Our target is a bacterial YbjN domain-containing protein, or possibly one domain of it: MFNKKQQAQKDGLDIVYYEKMVNDLLSSFGLDPEKCRHRPRTLWSAYRGSALVYIDIFKLEDIDYIEISCPIMLLPSRNLLVFYKKLLEFNYQLMGVKFFVRDQWVYLAENRGLKGLDSDELKGMIERVSYHADRLDEALIEEFKSQTD

And here is the 72-residue minibinder we start from: QDKWIFVDDDDPEYLRKRFEKKMKRYMEIFDNLEERIKKNGDDEYLPERLRIVRRFLKQMVFIFLRFLAQRQ

The predicted pose of the binder on its target:
């Protein structure tokens, strides 16, 4: 029992290392990471074009994750079969990113386990999610506006 | 500097116009929800949707203004 506890502490992730990785990447984009940060959470926000981008490091069931997400639109209240089918088709067409619904809001996102993430991988996640969100959000909102209330 | 974030490093006025157009779409949804709530009365579904839209609008505007302020 004692050795398992100590090994888990030794194998635990240094979240500060990954915070620095995010901060350095944001700085390389010309942003002030502290102005992007939402303390005390390990959460940052920025814009790509008109798309809001969140970067979130969180723990779920003792595993650390990172998620890049863009809130897109309020879930439509009608024609949901057509809407969900369209999202599923996008999830097939788009590599590495997915649409999902949480608390009646539609997001585009990518997540993964935090362990082993390097800066190039983080940059790729941010680029993919933010690019597709910025490219797709306005048209999707417009197409389903009449069905969103 | 990384080009992908500044690839559309358009005139700040253009970025503001894109943002305002997007916010206009959300405001149209907000206004429709308010109107429907007045007509329907006891629908707990519509008031919750209104609260959600209001929350996201506030967050998006606040973060956008802060983001513009830090860009030189």
């Amino acid at each position: 029992m004692f050795n398992k506890k100590q090994q888990a502490q030794k194998d635990g992730l240094d979240i500060v290392y990954y915070e620095k990785m995010v901060n350095d990447l944001l700085s390389s984009f010309g942003l002030d990471p502290e102005k992007c940060r939402h303390r005390p959470r390990t959460l940052w926000s920025a814009y790509r074009g008109s798309a809001l981008v969140y970067i979130d490091i969180f723990k779920l069931e003792d595993i650390d994750y990172i998620e890049i997400s863009c809130p897109i639109m309020l879930l439509p209240s009608r024609n949901l079969l057509v809407f969900y089918k369209k999202l599923l088709e996008f999830n097939y067409q788009l590599m590495g990113v997915k649409f999902f619904v949480r608390d009646q809001w539609v997001y585009l996102a990518e997540n993964r386990g935090l362990k082993g993430l390097d800066s190039d991988e983080l940059k790729g996640m941010i680029e993919r999610v933010s690019y597709h969100a910025d490219r797709l959000d306005e048209a999707l909102i417009e197409e389903f506006k009449s069905q969103t209330d | 500097q990384d080009k992908w974030i500044f690839v559309d490093d358009d005139d700040p006025e253009y970025l503001r116009k894109r943002f305002e157009k997007k916010m206009k779409r959300y405001m149209e949804i907000f206004d429709n929800l308010e109107e429907r709530i007045k007509k329907n009365g006891d629908d707990e579904y519509l008031p919750e949707r209104l609260r959600i839209v209001r929350r996201f609008l506030k967050q998006m505007v606040f973060i956008f203004l802060r983001f513009l302020a830090q860009r030189q």

Let's walk across the site. The binder's N-terminal loop lies by target F29. Its first helix runs along a stretch rich in acidic residues, from target D134 to D149. Its second helix covers the strands carrying target Y47, Y54 and W105. The structures are all modeled, so take every effect on binding as a prediction drawn from them.

We begin with W4→S and V7→F, both in the binder's loop. The thing to know about this pair is that it is predicted to strengthen the interaction. S4 still touches target F29, as the tryptophan did, and adds a hydrogen bond to its backbone. V7 had no lasting contact, whereas F7 rests against target G30, where the lack of a side chain may leave room for a ring. Either swap could be responsible, and both go into the current lead.

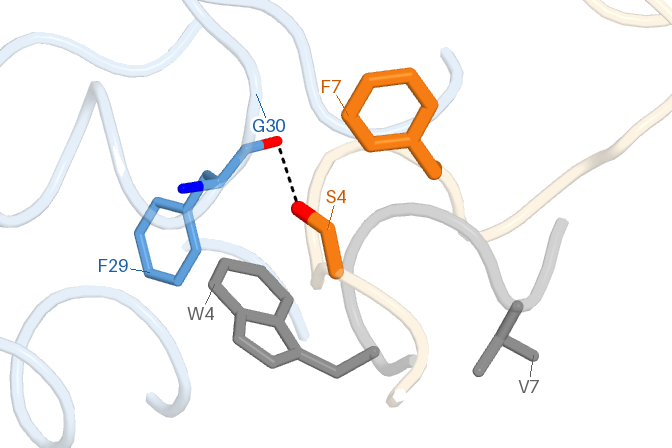
W4→S and V7→F near target F29 and G30, with the old binder overlaid on the new pose, old side chains gray, new ones orange and target residues blue. Each close-up shows one of several predicted models, with close polar atoms joined by dashes; the discussion ignores those that don't recur across predictions.

Next come I52→Y and M60→I in the second helix. The predicted call is much weaker binding than the current lead. Y52 keeps target W105 but trades Q104 for D103, hydrogen bonding to its backbone. I60 retains the backbone bond to target Y47 and picks up L52. New contacts, you see, need not mean a better fit, and we keep neither swap.

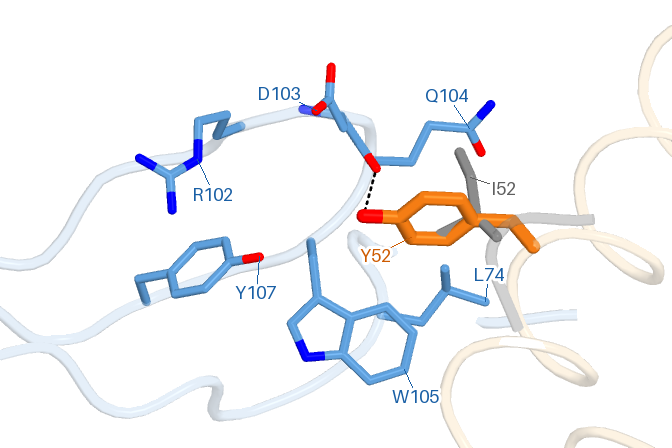
I52→Y beside target D103, Q104 and W105.

Adding I63→T and F67→K should make binding far weaker. T63 hydrogen bonds to target S45 but gives up the isoleucine's hold on H38 and Y54. K67 bonds to the backbone of target Y47 but loses the ring's packing on L31 and A46. The polar bonds probably cannot repay that lost nonpolar cover, so the lead stands.

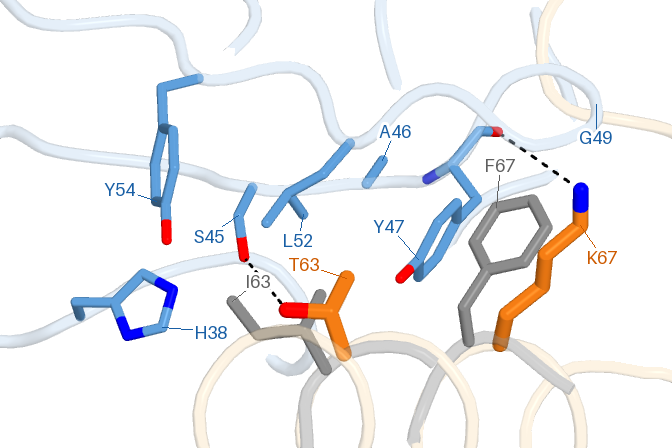
I63→T and F67→K among target H38, S45, A46, Y47 and Y54.

What to know about R49→S with M60→F is that the predicted interaction weakens sharply, leaving no reliable pose. R49 was lying against target L74 and hydrogen bonding to Q104 and the L75 backbone, a reach serine lacks. A rigid ring at 60 might also crowd target Y47. We drop both.

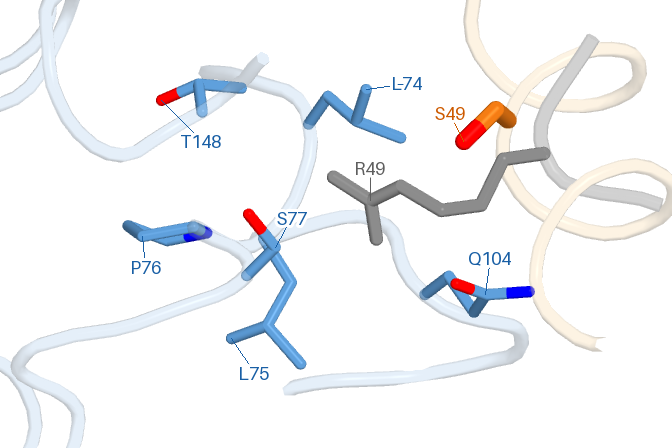
R49→S overlaid on the earlier pose, near target L74, L75 and Q104.

Now K3→Q in the loop and R25→K in the first helix. Here the computed call is improved binding. Q3 only brushes target F29, where K3 had no consistent partner. K25 preserves the arginine's packing on target I141 and its salt bridge to E142, and also lies against E138, a sensible neighbor for a positive charge. Nearby, binder Y26 trades target W105 for packing on I72 and M73. We can't divide the credit, but this candidate becomes the current lead.

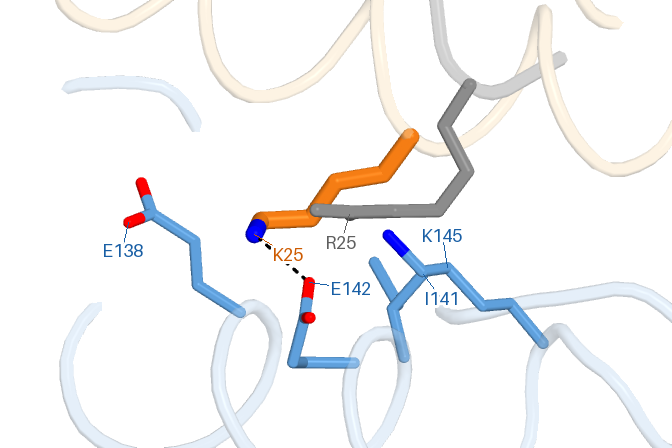
R25→K beside target E138, I141, E142 and K145.

Putting in F7→Y and F56→K is expected to make binding much weaker, and the candidate finds no dependable placement. F56 was nestled against target P71, W105 and Y107, rings that would seem to suit another ring better than a charge. The added hydroxyl at 7, by target F29 and G30, may also matter. Neither stays.

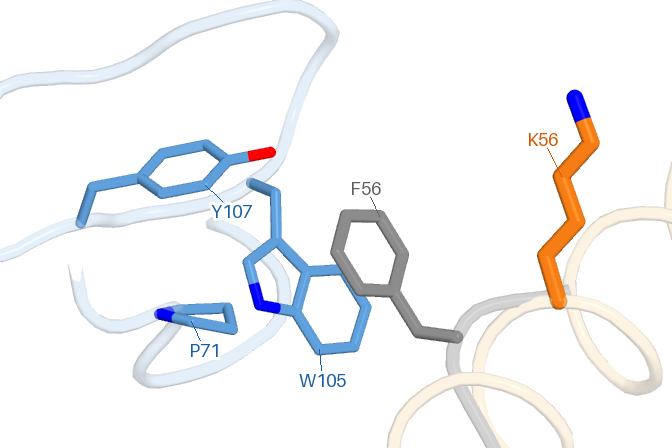
F56→K overlaid on the earlier pose, with target P71, W105 and Y107.

The point about I5→W with D31→K is that it greatly weakens the modeled interaction, again without a convincing pose. I5 fits among target F29, R48, I126 and E127, where tryptophan may be too bulky. D31, in the first helix, has no regular target partner, though reversing its charge could act indirectly. The lead is unchanged.

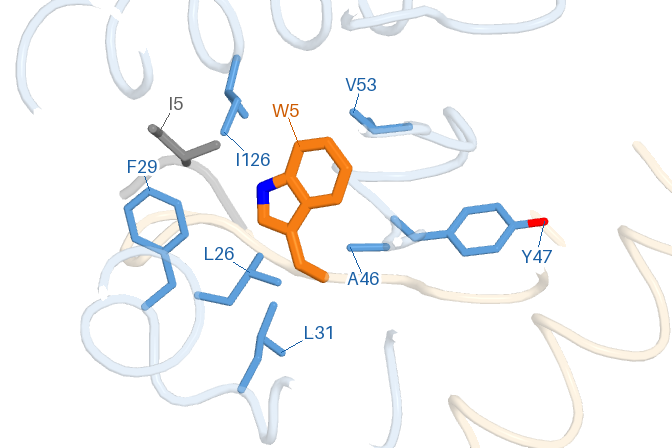
I5→W overlaid on the earlier pose, near target F29 and I126.

For K25→R with F67→Y, the prediction reads weaker than the current lead. The restored arginine turns from target E138, I141 and E142 toward K145, and binder E28 loses its salt bridge to that lysine. Y67 keeps target L31 and Y47 but lets go of A46. Either rearrangement could explain the loss, so K25 and F67 remain.

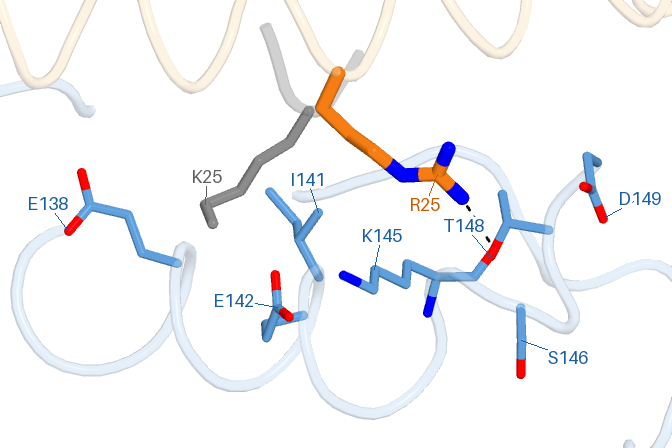
K25→R with target E138, I141, E142 and K145.

Bringing K22→I and I29→F into the first helix should weaken binding severely, and no trustworthy pose emerges. K22 makes a salt bridge to target D137 and a hydrogen bond to the S50 backbone, and an isoleucine side chain can do neither. Phenylalanine also needs more room than I29 takes against target K145 and T148. We set both aside.

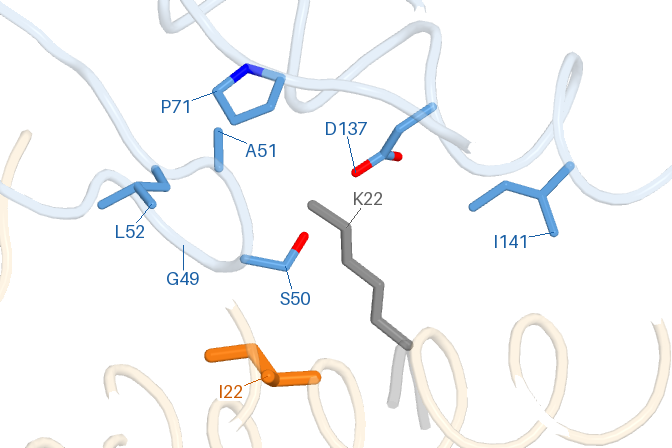
K22→I beside target S50, D137 and I141.

The thing about K21→R with K25→H is that it leaves the predicted interaction about where it was. R21 forms a salt bridge with target E138, which K21 only grazed. H25 rests on target I141 and K145 but loses the bridge to E142. Perhaps one bridge makes up for the other. With no clear gain, the lead holds.

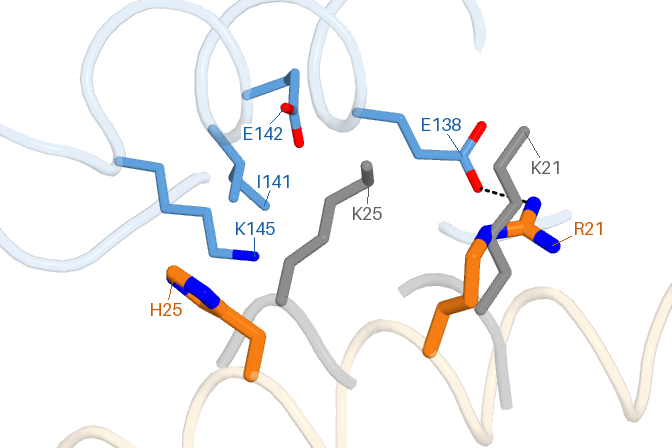
K21→R and K25→H facing target E138, I141, E142 and K145.

Take I5→W again, now with I52→V. The computed verdict is far weaker binding. W5 keeps only target R48, losing F29, I126 and E127, which supports the idea of a poor fit. The shorter V52 touches target W105 but no longer Q104. Both isoleucines stay.

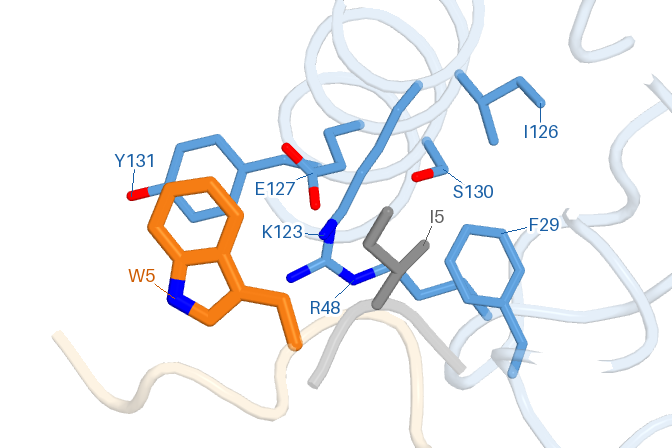
I5→W among target F29, R48, I126 and E127.

Adding K21→R and I63→H should make binding much weaker. R21 again bridges to target E138, but H63 holds only Y47, where isoleucine also reached H38, S45, L52 and Y54. Since R21 appeared in a roughly neutral candidate, suspicion falls on the flat, polar histidine. We carry neither forward.

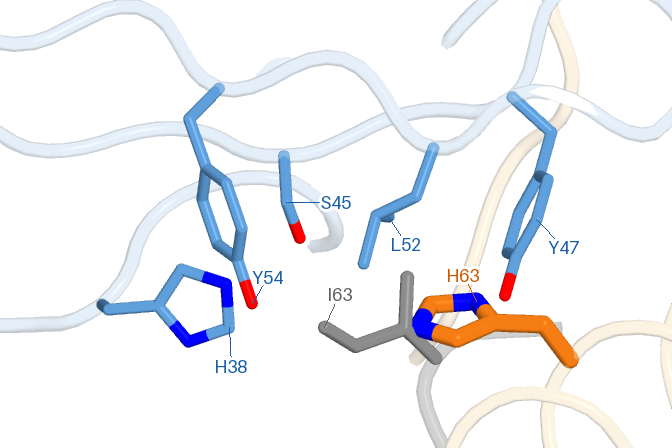
I63→H with target H38, S45, Y47, L52 and Y54.

What you should know about combining I5→W and I63→H is that the predicted interaction falls off steeply, with no credible pose. Each swap has already shed contacts, one around target F29 and I126, the other around target L52 and Y54. Together they plausibly loosen both the loop and the second helix. We keep the lead.

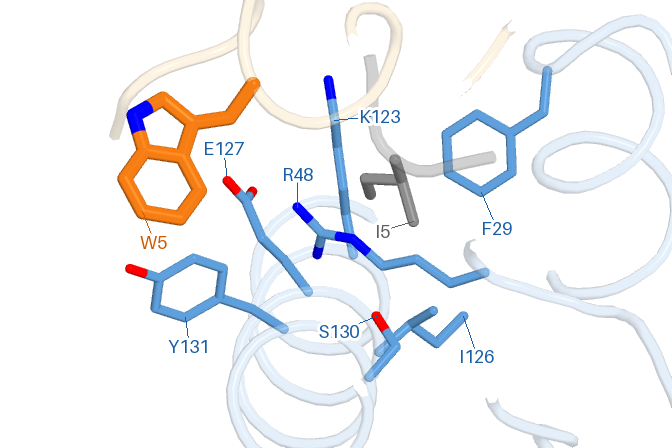
I5→W overlaid on the earlier pose, near target F29, R48, I126 and E127.

With I29→E and I52→T, the modeled call is weaker binding. E29 exchanges packing on target K145 and T148 for hydrogen bonds to S146, and binder E28 loses its bridge to target K145. T52 keeps target W105 but not Q104. Polar groups seem a poor exchange for this packing, and both swaps are dropped.

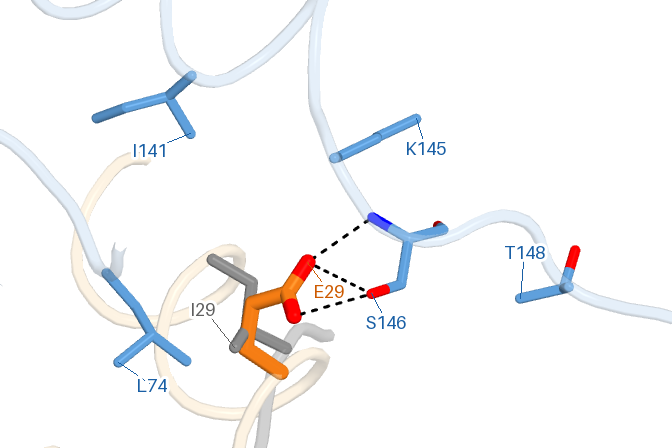
I29→E near target K145, S146 and T148.

Introducing Q3→R and I52→F is expected to make binding far weaker. R3 finds no lasting partner, forfeiting only a light touch on target F29. F52 lies against target D103 and Q104 and leaves W105. Like tyrosine earlier, the ring reaches toward D103, suggesting a different fit from isoleucine's. The lead stays put.

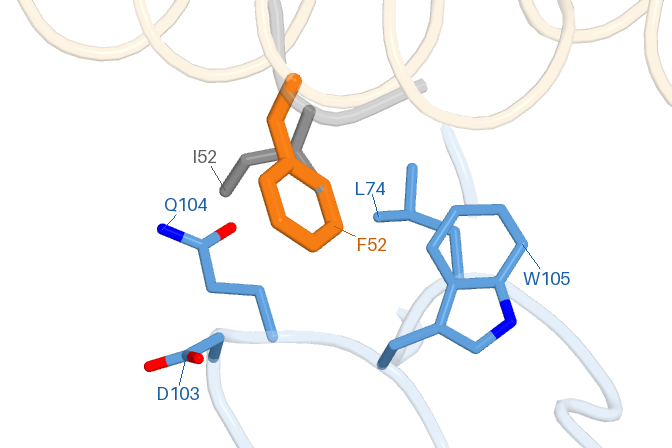
I52→F beside target D103, Q104 and W105.

The news on R36→N with F64→L is that it badly weakens the predicted interaction, and the model cannot place the binder with confidence. R36, in the first helix, lies against target D149 and bonds to its backbone, which asparagine may be too short to do. Leucine removes the ring that meets target Y47. Any relief from losing R36's charge near target R78 seems insufficient, and we keep neither.

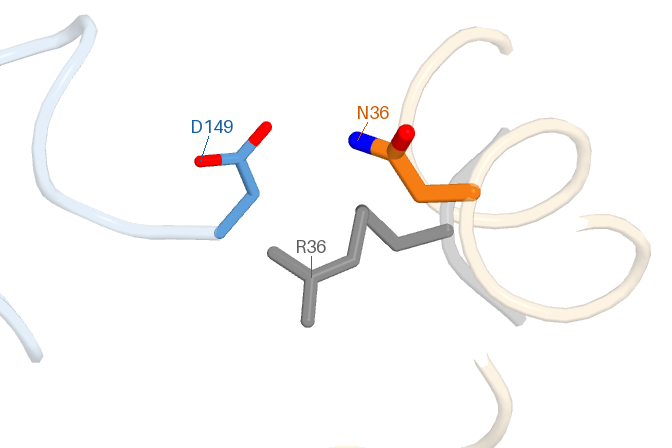
R36→N overlaid on the earlier pose, next to target D149.

For F7→L with F64→Q, the prediction is much weaker binding, with no settled pose. These swaps remove the ring on target F29 and G30 and the ring on target Y47. Both candidates that replace F64 lose their pose, but so do both that replace F7, so we can't single out either. Both phenylalanines remain.

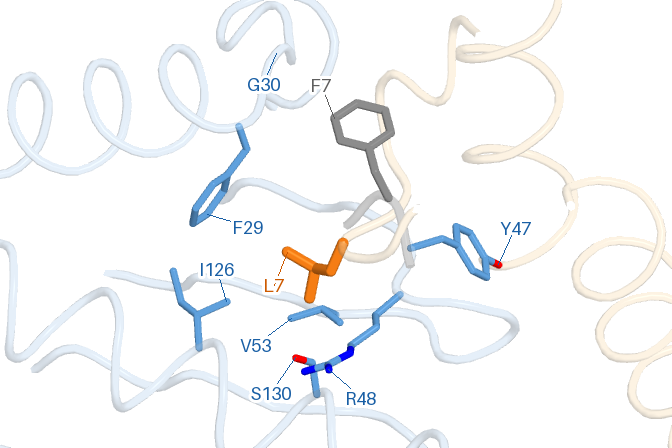
F7→L overlaid on the earlier pose, near target F29 and G30.

Adding F56→I and F67→L should make binding far weaker. I56 keeps target P71 and W105 but loses Y107. L67 leaves target L31 and A46 and scarcely reaches Y47, and the binder's pose shifts. Being hydrophobic is apparently not enough at one or both positions, so these swaps are left out.

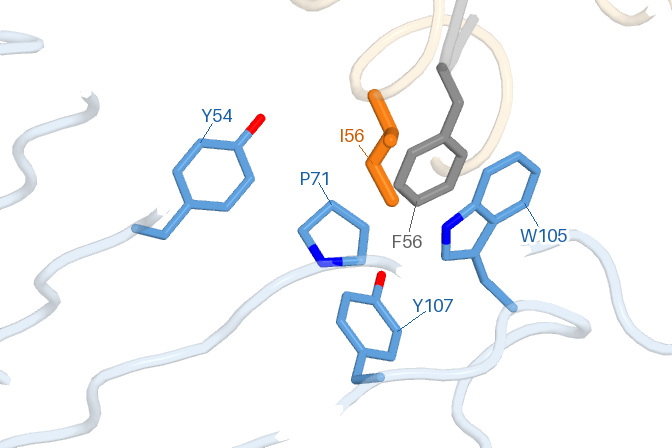
F56→I against target P71, W105 and Y107.

So our best design carries K3→Q, W4→S, V7→F and R25→K. It is predicted to bind far better than the start, with a confidently modeled interface. Here is its sequence: QDQSIFFDDDDPEYLRKRFEKKMKKYMEIFDNLEERIKKNGDDEYLPERLRIVRRFLKQMVFIFLRFLAQRQ

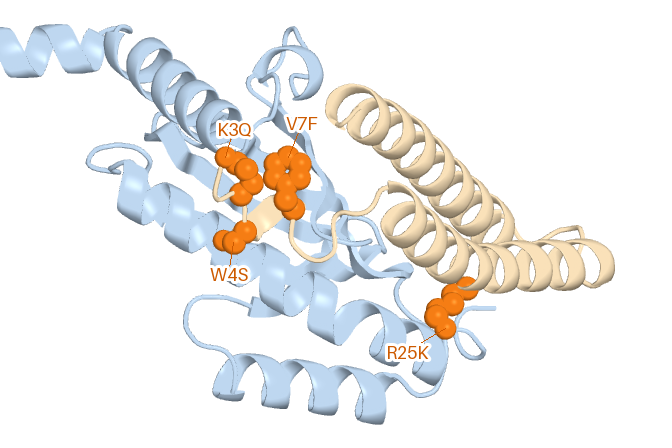
The final complex, with the target pale blue, the binder pale orange and side chains that differ from the start as orange spheres.

What does this target want? Because the swaps come in pairs, individual preferences are inferences. In the binder's loop, the predictions favor a small polar S4 together with F7 by target F29 and G30, and isoleucine rather than tryptophan at 5. Binder F6, never swapped, packs broadly between target F29, Y47 and I126.

Along the first helix, they favor positive side chains facing the acids, with binder R18 at target D134 and E138, K22 at D137 and K25 at E142. Binder Y26 bonds to the target I72 backbone, while a nonpolar I29 and a long R36 hold the stretch from target K145 to D149.

On the second helix, they favor R49's reach to target L75 and Q104, isoleucine at 52 and 63, methionine at 60, and phenylalanine at 56, 64 and 67, against the surface around target W105 and Y47. What they counsel against is shrinking those rings, enlarging those isoleucines, or trading close nonpolar packing for a new hydrogen bond.